# An antibody Fv against an RsaL-like helix-turn-helix domain

The surface covered by this antibody was a short helix and the loop following it, with an acidic patch from earlier in the chain at one edge. It belonged to an RsaL-like HTH domain-containing protein from Aquitalea.

Target sequence: MNNLQRRRELFRAGDYGLLRQLLGMSQAQFWSAIGVSQAAGSRYEASGFAPETITHALRLTHVENIDFRTVSADNIRTTA

Starting Fv: VH: EVQLVESGGGLIQPGGSLRLSCVVSGFTVSKSAVSWIRQAPGKGLEWVSVILRDGNIYYADSVKGRFTISRDSSQNTLYLQMNSLRAEDTAVYYCARLGRGLDAWGQGTLVTVSS VL: DIQMTQSPSPLSASVGDRVTITCQASQDVDILLNWYQQKPGKAPKLLIHDASYLHAGVPSRFSGSGSGTDFTFTISSLQPEDIATYYCQQSYDAELTFGGGTKVEIK

Predicted structure:
């Protein structure tokens, strides 16, 4: 199973903390990348649920490696 | 469909013990954050205890040392063991899933602590 | 623990009125504030989560706003079926404390 498939599985299961650990990111780094505070992120990890717009951003940024703030046709973000 | 069903309430004397059950369907109790909330007759909602997805457990100060939350993955059931019961523990006890807030609730089970 | 103070309580209004309930946290809870409706003899029902997000199936006359310590819940046009007690509840820490409730009545 490749890294992308594993990220997708963890995301769909609501295992955001495990997804973050797979990416080697701190809680603050992971959540701030999509404009979410560490406190809110901690609660979403604990429940496995986040508001729809936040889960959408989480999927695009941390699962599919799309950075909306630095939009690029190059998939350079995959080095993470 | 998500459902939670509480049971085990009843009349008990002060100092007694009672175990509440919450049978869950439509989600996996061991992979979810689940909580007990109570409501004394004519009063507001009071959080009692939560077990988080990672297994960490928290209690309200009013019940610490007397109540124990647990879950059984094989039965998909949440429990609340209540010991050293007091009159002020008289309430309807709800179990609820903590998703985007407490987004699914049971119907509640009444616990009455009286001489 | 984090204390949640609701006002007003109780509240009496006419059908069609704009109803506003406030909730104040004893410390910063970010956006981690939820609103519930409870009708007599029934379990509470989630209306709004994370301060302003409407839960699925909830009518659009319900809304919420705020962050930090001060939060507002609004019913834009009160309907007869909105007679209930409304609670705020914080999810900032694991203790999930509730406000004291606001009973809304139709006069």
């Amino acid at each position: 199973m490749n890294n992308l498939q594993r990220r997708r599985e963890l995301f769909r299961a609501g295992d955001y903390g495990l997804l973050r650990q797979l990416l080697g990111m701190s809680q603050a780094q992971f959540w701030s990348a999509i404009g979410v505070s560490q406190a809110a992120g901690s609660r979403y990890e604990a429940s496995g649920f986040a508001p729809e717009t936040i889960t959408h951003a989480l999927r695009l940024t941390h699962v599919e490696n799309i950075d909306f703030r630095t939009v690029s046709a190059d998939n350079i973000r995959t080095t993470a | 469909e998500v459902q939670l069903v509480e049971s085990g309430g009843g009349l008990i004397q002060p100092g007694g013990s009672l175990r509440l059950s919450c049978v869950v369907s439509g989600f996996t109790v061991s992979k979810s954050a689940v909580s007990w909330i109570r409501q004394a007759p004519g009063k507001g909602l009071e959080w009692v205890s939560v077990i988080l997805r990672d297994g960490n457990i928290y209690y309200a100060d009013s019940v610490k040392g007397r109540f124990t939350i647990s879950r059984d993955s094989s039965q998909n059931t949440l429990y609340l063991q209540m010991n050293s019961l007091r009159a002020e523990d008289t309430a309807v006890y709800y179990c609820a899933r903590l998703g985007r807030g407490l987004d699914a609730w049971g119907q509640g089970t009444l616990v009455t602590v009286s001489s | 623990d984090i204390q949640m103070t609701q006002s007003p309580s109780p509240l009496s209004a006419s059908v069609g009125d704009r109803v506003t309930i406030t909730c104040q946290a004893s410390q910063d809870v970010d956006i981690l504030l939820n609103w519930y409706q409870q009708k007599p003899g029934k379990a509470p029902k989630l209306l709004i989560h994370d301060a302003s997000y409407l839960h699925a199936g909830v009518p659009s006359r319900f809304s919420g706003s705020g962050s930090g310590t001060d939060f507002t819940f609004t019913i834009s046009s009160l309907q007869p079926e909105d007679i209930a007690t409304y609670y705020c509840q914080q999810s900032y820490d694991a203790e999930l404390t509730f406000g004291g409730g606001t009973k809304v009545e139709i006069k």

All structures and binding effects described here came from computation, not measurement. Numbering runs sequentially along each chain rather than by an antibody convention. Binder residues are labelled heavy-chain or light-chain, and all others are the target's. Each design was built on the incumbent, the best so far, and compared with it.

## The light-chain loops

The first design combined light-chain D30E, Y53F and S91D. Light-chain Asp30 had hydrogen-bonded to Ser37, light-chain Tyr53 had rested on Pro51 and hydrogen-bonded to Thr53, and light-chain Ser91 had grazed Arg43. The variant was predicted to bind far more weakly. It could not be placed reliably, and the original contacts did not explain so large a drop.

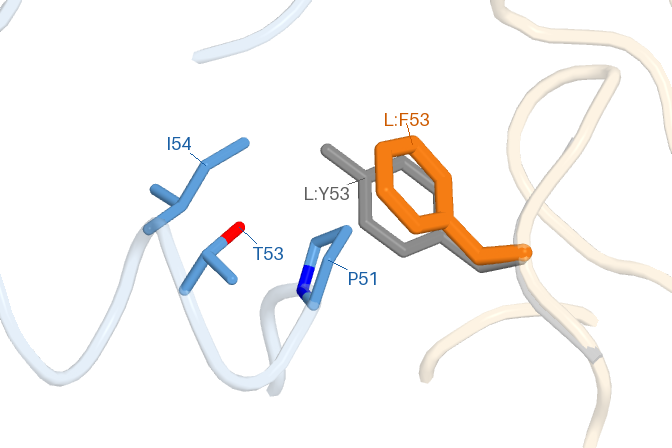
Light-chain Y53F is laid onto the incumbent's pose near Pro51, Thr53 and Ile54, with the old side chain gray, the new one orange and target residues blue. Each close-up shows one of several predicted models, with close polar atoms joined by dashes; the discussion ignores those that don't recur across predictions.

The next design took only light-chain D30E and S91D, changing the partners of Ser37 and Arg43. This pair was also expected to hurt badly. Its pose was uncertain even with light-chain Tyr53 intact, so losing that hydroxyl was not needed for the drop. Why the pair fared poorly remained unclear.

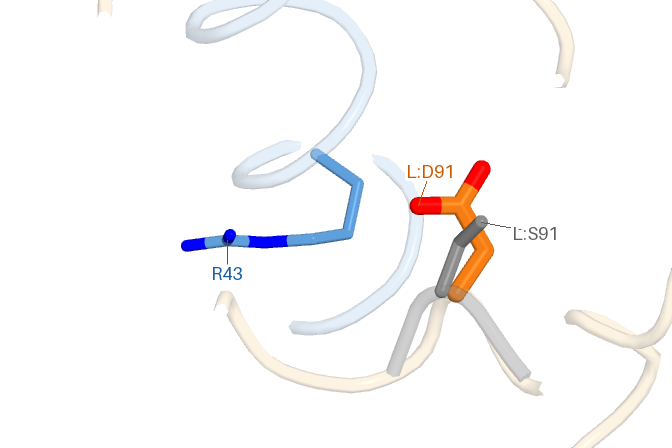
Light-chain S91D is overlaid on the incumbent's pose beside Arg43.

## CDR-H2 and the acidic patch

Heavy-chain R53Y came with light-chain I31E. The arginine had formed a salt bridge with Asp15, hydrogen-bonded to the Ala13 backbone, paired backbone to backbone with Ala46 and lain along Ala46 to Gly48. The isoleucine had only brushed Tyr44. Affinity was expected to fall sharply, and no dependable pose emerged. Tyrosine cannot supply a positive charge for Asp15, a likely cause, though the new glutamate may have contributed.

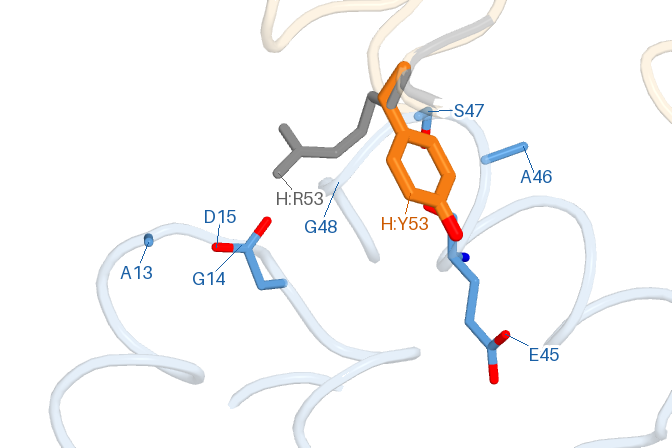
Heavy-chain R53Y is shown on the incumbent's pose among Ala13 to Asp15 and Glu45 to Gly48.

## CDR-H3 and the residues around Pro51

Heavy-chain L98G was joined by light-chain H49Q and Y53N. The leucine had lightly touched Ser47 and Phe49, while both light-chain rings had leaned against Pro51. This design was predicted to bind much more weakly, with no settled placement. Proline stacks well against aromatic faces, so exchanging both rings for amides plausibly removed its support.

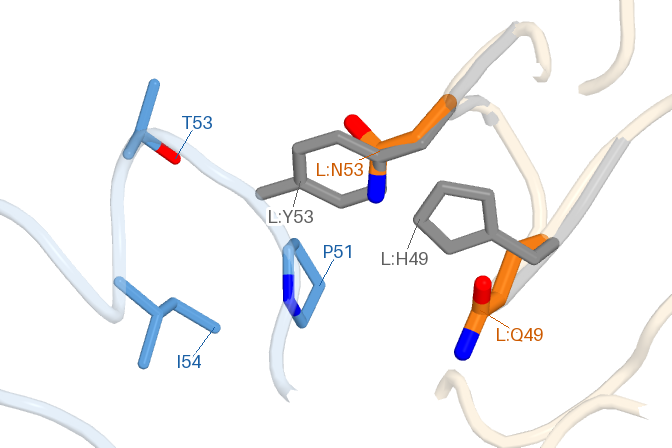
Light-chain Y53N and H49Q are superimposed on the incumbent's pose near Pro51, Thr53 and Ile54.

Next came heavy-chain A33D and R100L with light-chain Y53E and Y92E. Heavy-chain Ala33 had skimmed Ala46 and Ser47, and heavy-chain Arg100 had contacted Ala50 and hydrogen-bonded to its backbone. The light-chain tyrosines had covered Pro51 and Ala39, respectively. A large reduction in affinity was expected. The model found no convincing complex, perhaps because carboxylates are costly to bury against these largely nonpolar spots.

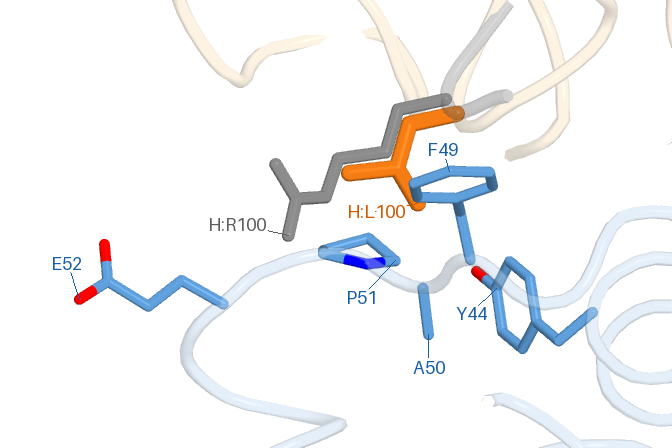
Heavy-chain R100L is laid onto the incumbent's pose near Tyr44 and Phe49 to Glu52.

Another design paired heavy-chain R97H, whose arginine had just reached Phe49, with light-chain Y53D, at the Pro51 and Thr53 contact. It was expected to hurt considerably and gave no trustworthy pose. A short, charged aspartate probably covered proline poorly, although its effect was not isolated.

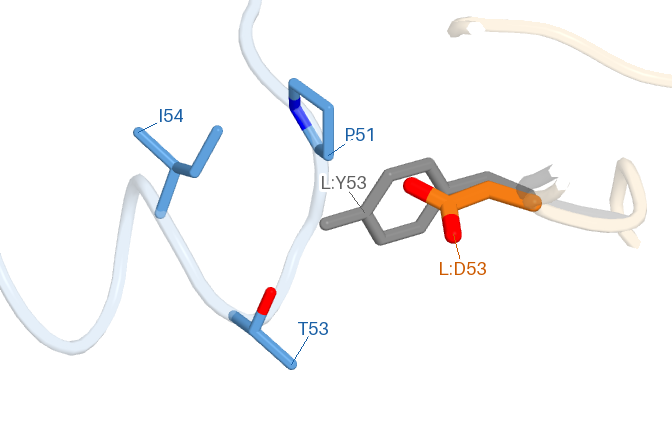
Light-chain Y53D is overlaid on the incumbent's pose beside Pro51, Thr53 and Ile54.

## The helix face and the Phe49 loop

Heavy-chain G99L accompanied light-chain L32I and Y92W. The glycine had sat at the fringe of Ser47 and Phe49, the leucine had nestled among Ala40, Arg43 and Tyr44, and the tyrosine had met Ala39. Far weaker binding was predicted, and the orientation was left unresolved. Crowding seemed plausible, since the edits added bulk or moved a branch closer to the backbone.

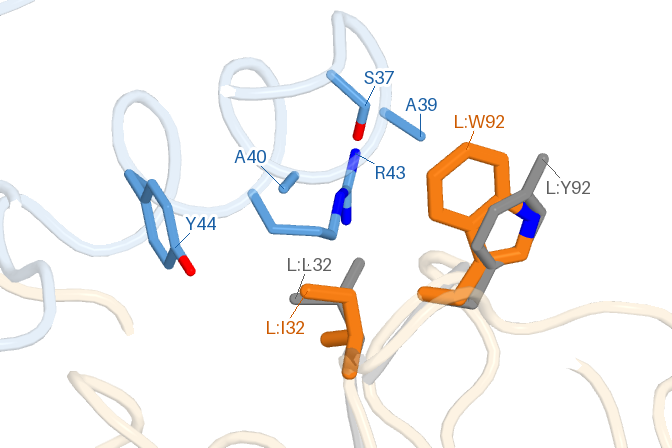
Light-chain L32I and Y92W are shown on the incumbent's pose against Ser37, Ala39, Ala40, Arg43 and Tyr44.

Heavy-chain R100Y was then combined with light-chain Y53F and L96W. The arginine had held Ala50, the tyrosine had met Pro51 and Thr53, and the leucine had made no steady target contact. The design was predicted to bind far more tightly and became the incumbent, carrying all three edits forward.

Heavy-chain Tyr100 gave up the Ala50 hydrogen bond but lay against both Phe49 and Ala50, and heavy-chain Leu98 settled against Ser47. Light-chain Phe53 kept the Pro51 contact without a hydroxyl, while light-chain Trp96 made no lasting contact. Better nonpolar coverage of the loop was a reasonable explanation, but no single edit could be credited.

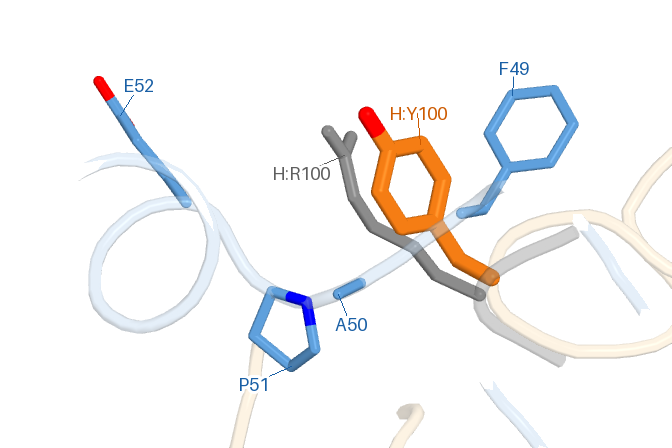
Heavy-chain R100Y is shown beside Phe49, Ala50, Pro51 and Glu52.

Light-chain D30E returned, this time with light-chain S91G, at the positions that had bonded to Ser37 and grazed Arg43. The pair was expected to enhance affinity, and both edits entered the incumbent. Light-chain Glu30 kept the Ser37 hydrogen bond, and light-chain Gly91 still only brushed Arg43. Tyr44 gained packing from light-chain Leu32 and lost it from light-chain Asp50, whose hydrogen bond remained. These shifts did not clearly explain the gain.

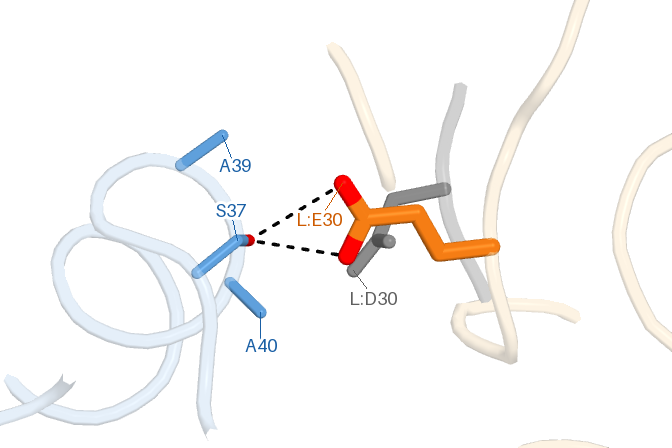
Light-chain D30E is shown near Ser37, Ala39 and Ala40.

Heavy-chain A33V was tried with light-chain L32W, D50W and F53I. The alanine had bordered Ala46 and Ser47, the leucine had fitted against the helix, the aspartate had hydrogen-bonded to Tyr44 beside Pro51, and the phenylalanine had covered Pro51 and Thr53. Together they were expected to reduce affinity greatly. No reliable pose survived, possibly because two tryptophans overfilled the space around Tyr44.

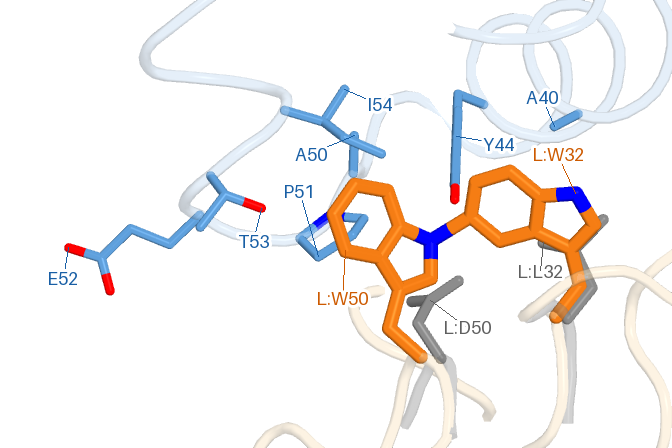
Light-chain D50W and L32W are laid onto the incumbent's pose near Ala40, Tyr44 and Ala50 to Ile54.

## Arg43 and its neighbours

Heavy-chain L52N was made alongside light-chain G91D, Y92R and A94R. The leucine had contacted Ala46 and the tyrosine Ala39, while the glycine and alanine had scarcely reached Arg43. This design was predicted to bind more tightly, and all four edits were kept in the new incumbent.

Light-chain Asp91 now lay against Arg43 and formed a salt bridge with it. Heavy-chain Leu98 also met Arg43, and the backbones of heavy-chain Gly99 and Tyr100 hydrogen-bonded to it. Heavy-chain Asn52 and light-chain Arg92 retained their predecessors' contacts, and light-chain Arg94 had no steady partner. Enclosing Arg43 probably helped. Yet the same aspartate had appeared in the first two designs, so its value seemed to depend on its surroundings.

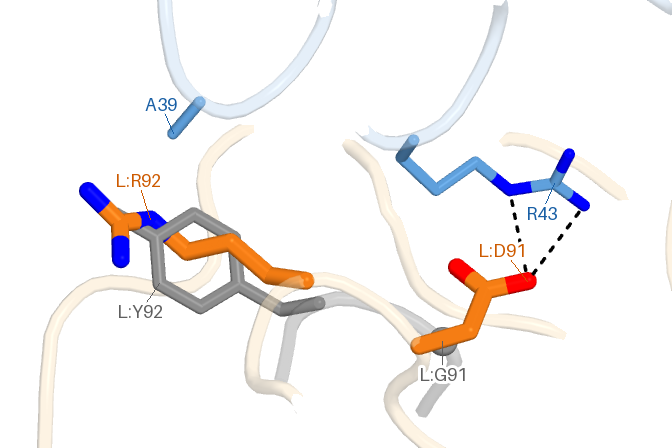
Light-chain Y92R and G91D are shown with Ala39 and Arg43.

Heavy-chain L98I and light-chain D50P followed. The leucine had pressed against Arg43 and Ser47, and the aspartate had bonded to Tyr44 and touched Pro51. The edits were expected to hurt severely, and the complex became ill-defined. Proline cannot replace that side-chain hydrogen bond and may have distorted CDR-L2, while isoleucine may have fitted Arg43 less well.

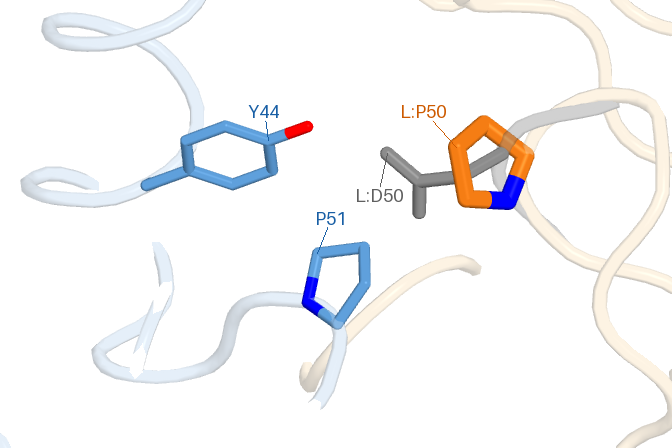
Light-chain D50P is overlaid on the incumbent's pose near Tyr44 and Pro51.

Heavy-chain N52L and G99R were combined with light-chain L32V and R92K. In order, the old residues had touched Ala46, hydrogen-bonded to Arg43 through the backbone, fitted against the helix and contacted Ala39. Predicted binding was much weaker, with no credible placement. An arginine beside Arg43 could have brought both crowding and repulsion, and valine may have fallen short of the helix.

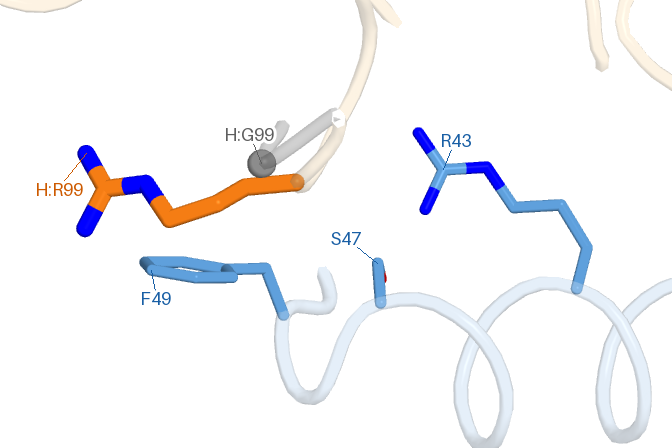
Heavy-chain G99R is shown on the incumbent's pose near Arg43, Ser47 and Phe49.

Heavy-chain N52Q, D54N and L98E went in with light-chain F53S. The asparagine had met Ala46, the aspartate nothing consistently, the leucine Arg43 and Ser47, and the phenylalanine Pro51. Affinity was expected to drop steeply, and the pose was again uncertain. Lost nonpolar packing may have outweighed any attraction between the glutamate and Arg43.

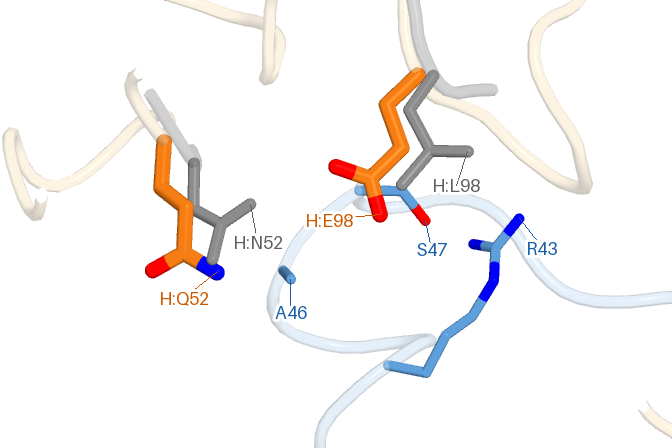
Heavy-chain L98E and N52Q are laid onto the incumbent's pose near Arg43, Ala46 and Ser47.

Heavy-chain L98T and G99V, both at residues holding Arg43, were tested with light-chain E30D at the Ser37 hydrogen bond. The variant was predicted to bind far more weakly and could not be positioned with confidence. Adjacent beta-branched residues may have disturbed the CDR-H3 backbone that received Arg43.

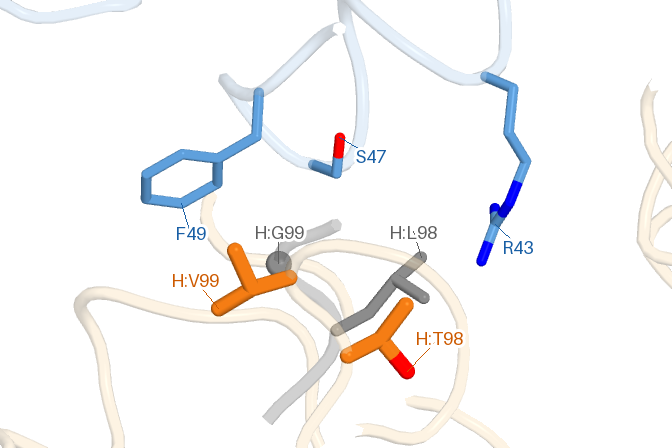
Heavy-chain G99V and L98T are shown near Arg43, Ser47 and Phe49.

## The whole interface

The best design was the incumbent formed when light-chain Asp91 paired with Arg43. It carried heavy-chain L52N and R100Y and light-chain D30E, Y53F, S91D, Y92R, A94R and L96W. It had a confidently modelled interface and was predicted to bind far more tightly than the start.

Final Fv: VH: EVQLVESGGGLIQPGGSLRLSCVVSGFTVSKSAVSWIRQAPGKGLEWVSVINRDGNIYYADSVKGRFTISRDSSQNTLYLQMNSLRAEDTAVYYCARLGYGLDAWGQGTLVTVSS VL: DIQMTQSPSPLSASVGDRVTITCQASQDVEILLNWYQQKPGKAPKLLIHDASFLHAGVPSRFSGSGSGTDFTFTISSLQPEDIATYYCQQDRDREWTFGGGTKVEIK

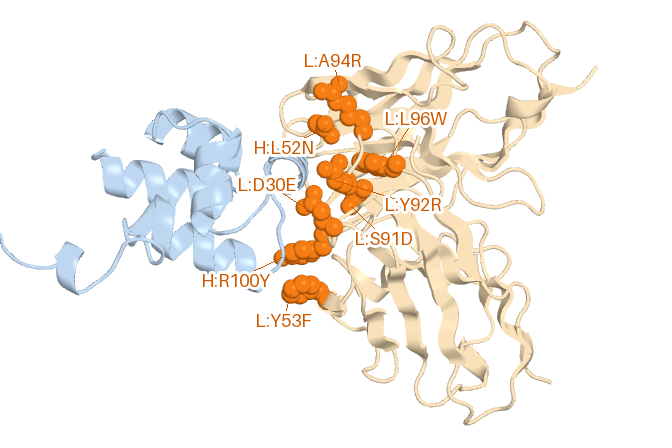
The final complex is shown with the target pale blue, the binder pale orange and the side chains that differ from the start as orange spheres.

The predictions favored a binder that enclosed Arg43 with light-chain Asp91, heavy-chain Leu98 and the backbone of heavy-chain Gly99 and Tyr100. They favored a positive charge at heavy-chain 53 for Asp15, and aromatic rings at heavy-chain 100 and light-chain 53 for Phe49 to Pro51, supported by light-chain His49. Light-chain Leu32 suited the helix face, while light-chain Glu30 and Asp50 supplied hydrogen bonds to Ser37 and Tyr44.

They disfavored designs with side chains at heavy-chain 99, nonaromatic residues at light-chain 53, or replacements for heavy-chain Arg53, heavy-chain Leu98, light-chain Leu32 or light-chain Asp50. Since every design changed several residues, these preferences remained inferences from combinations.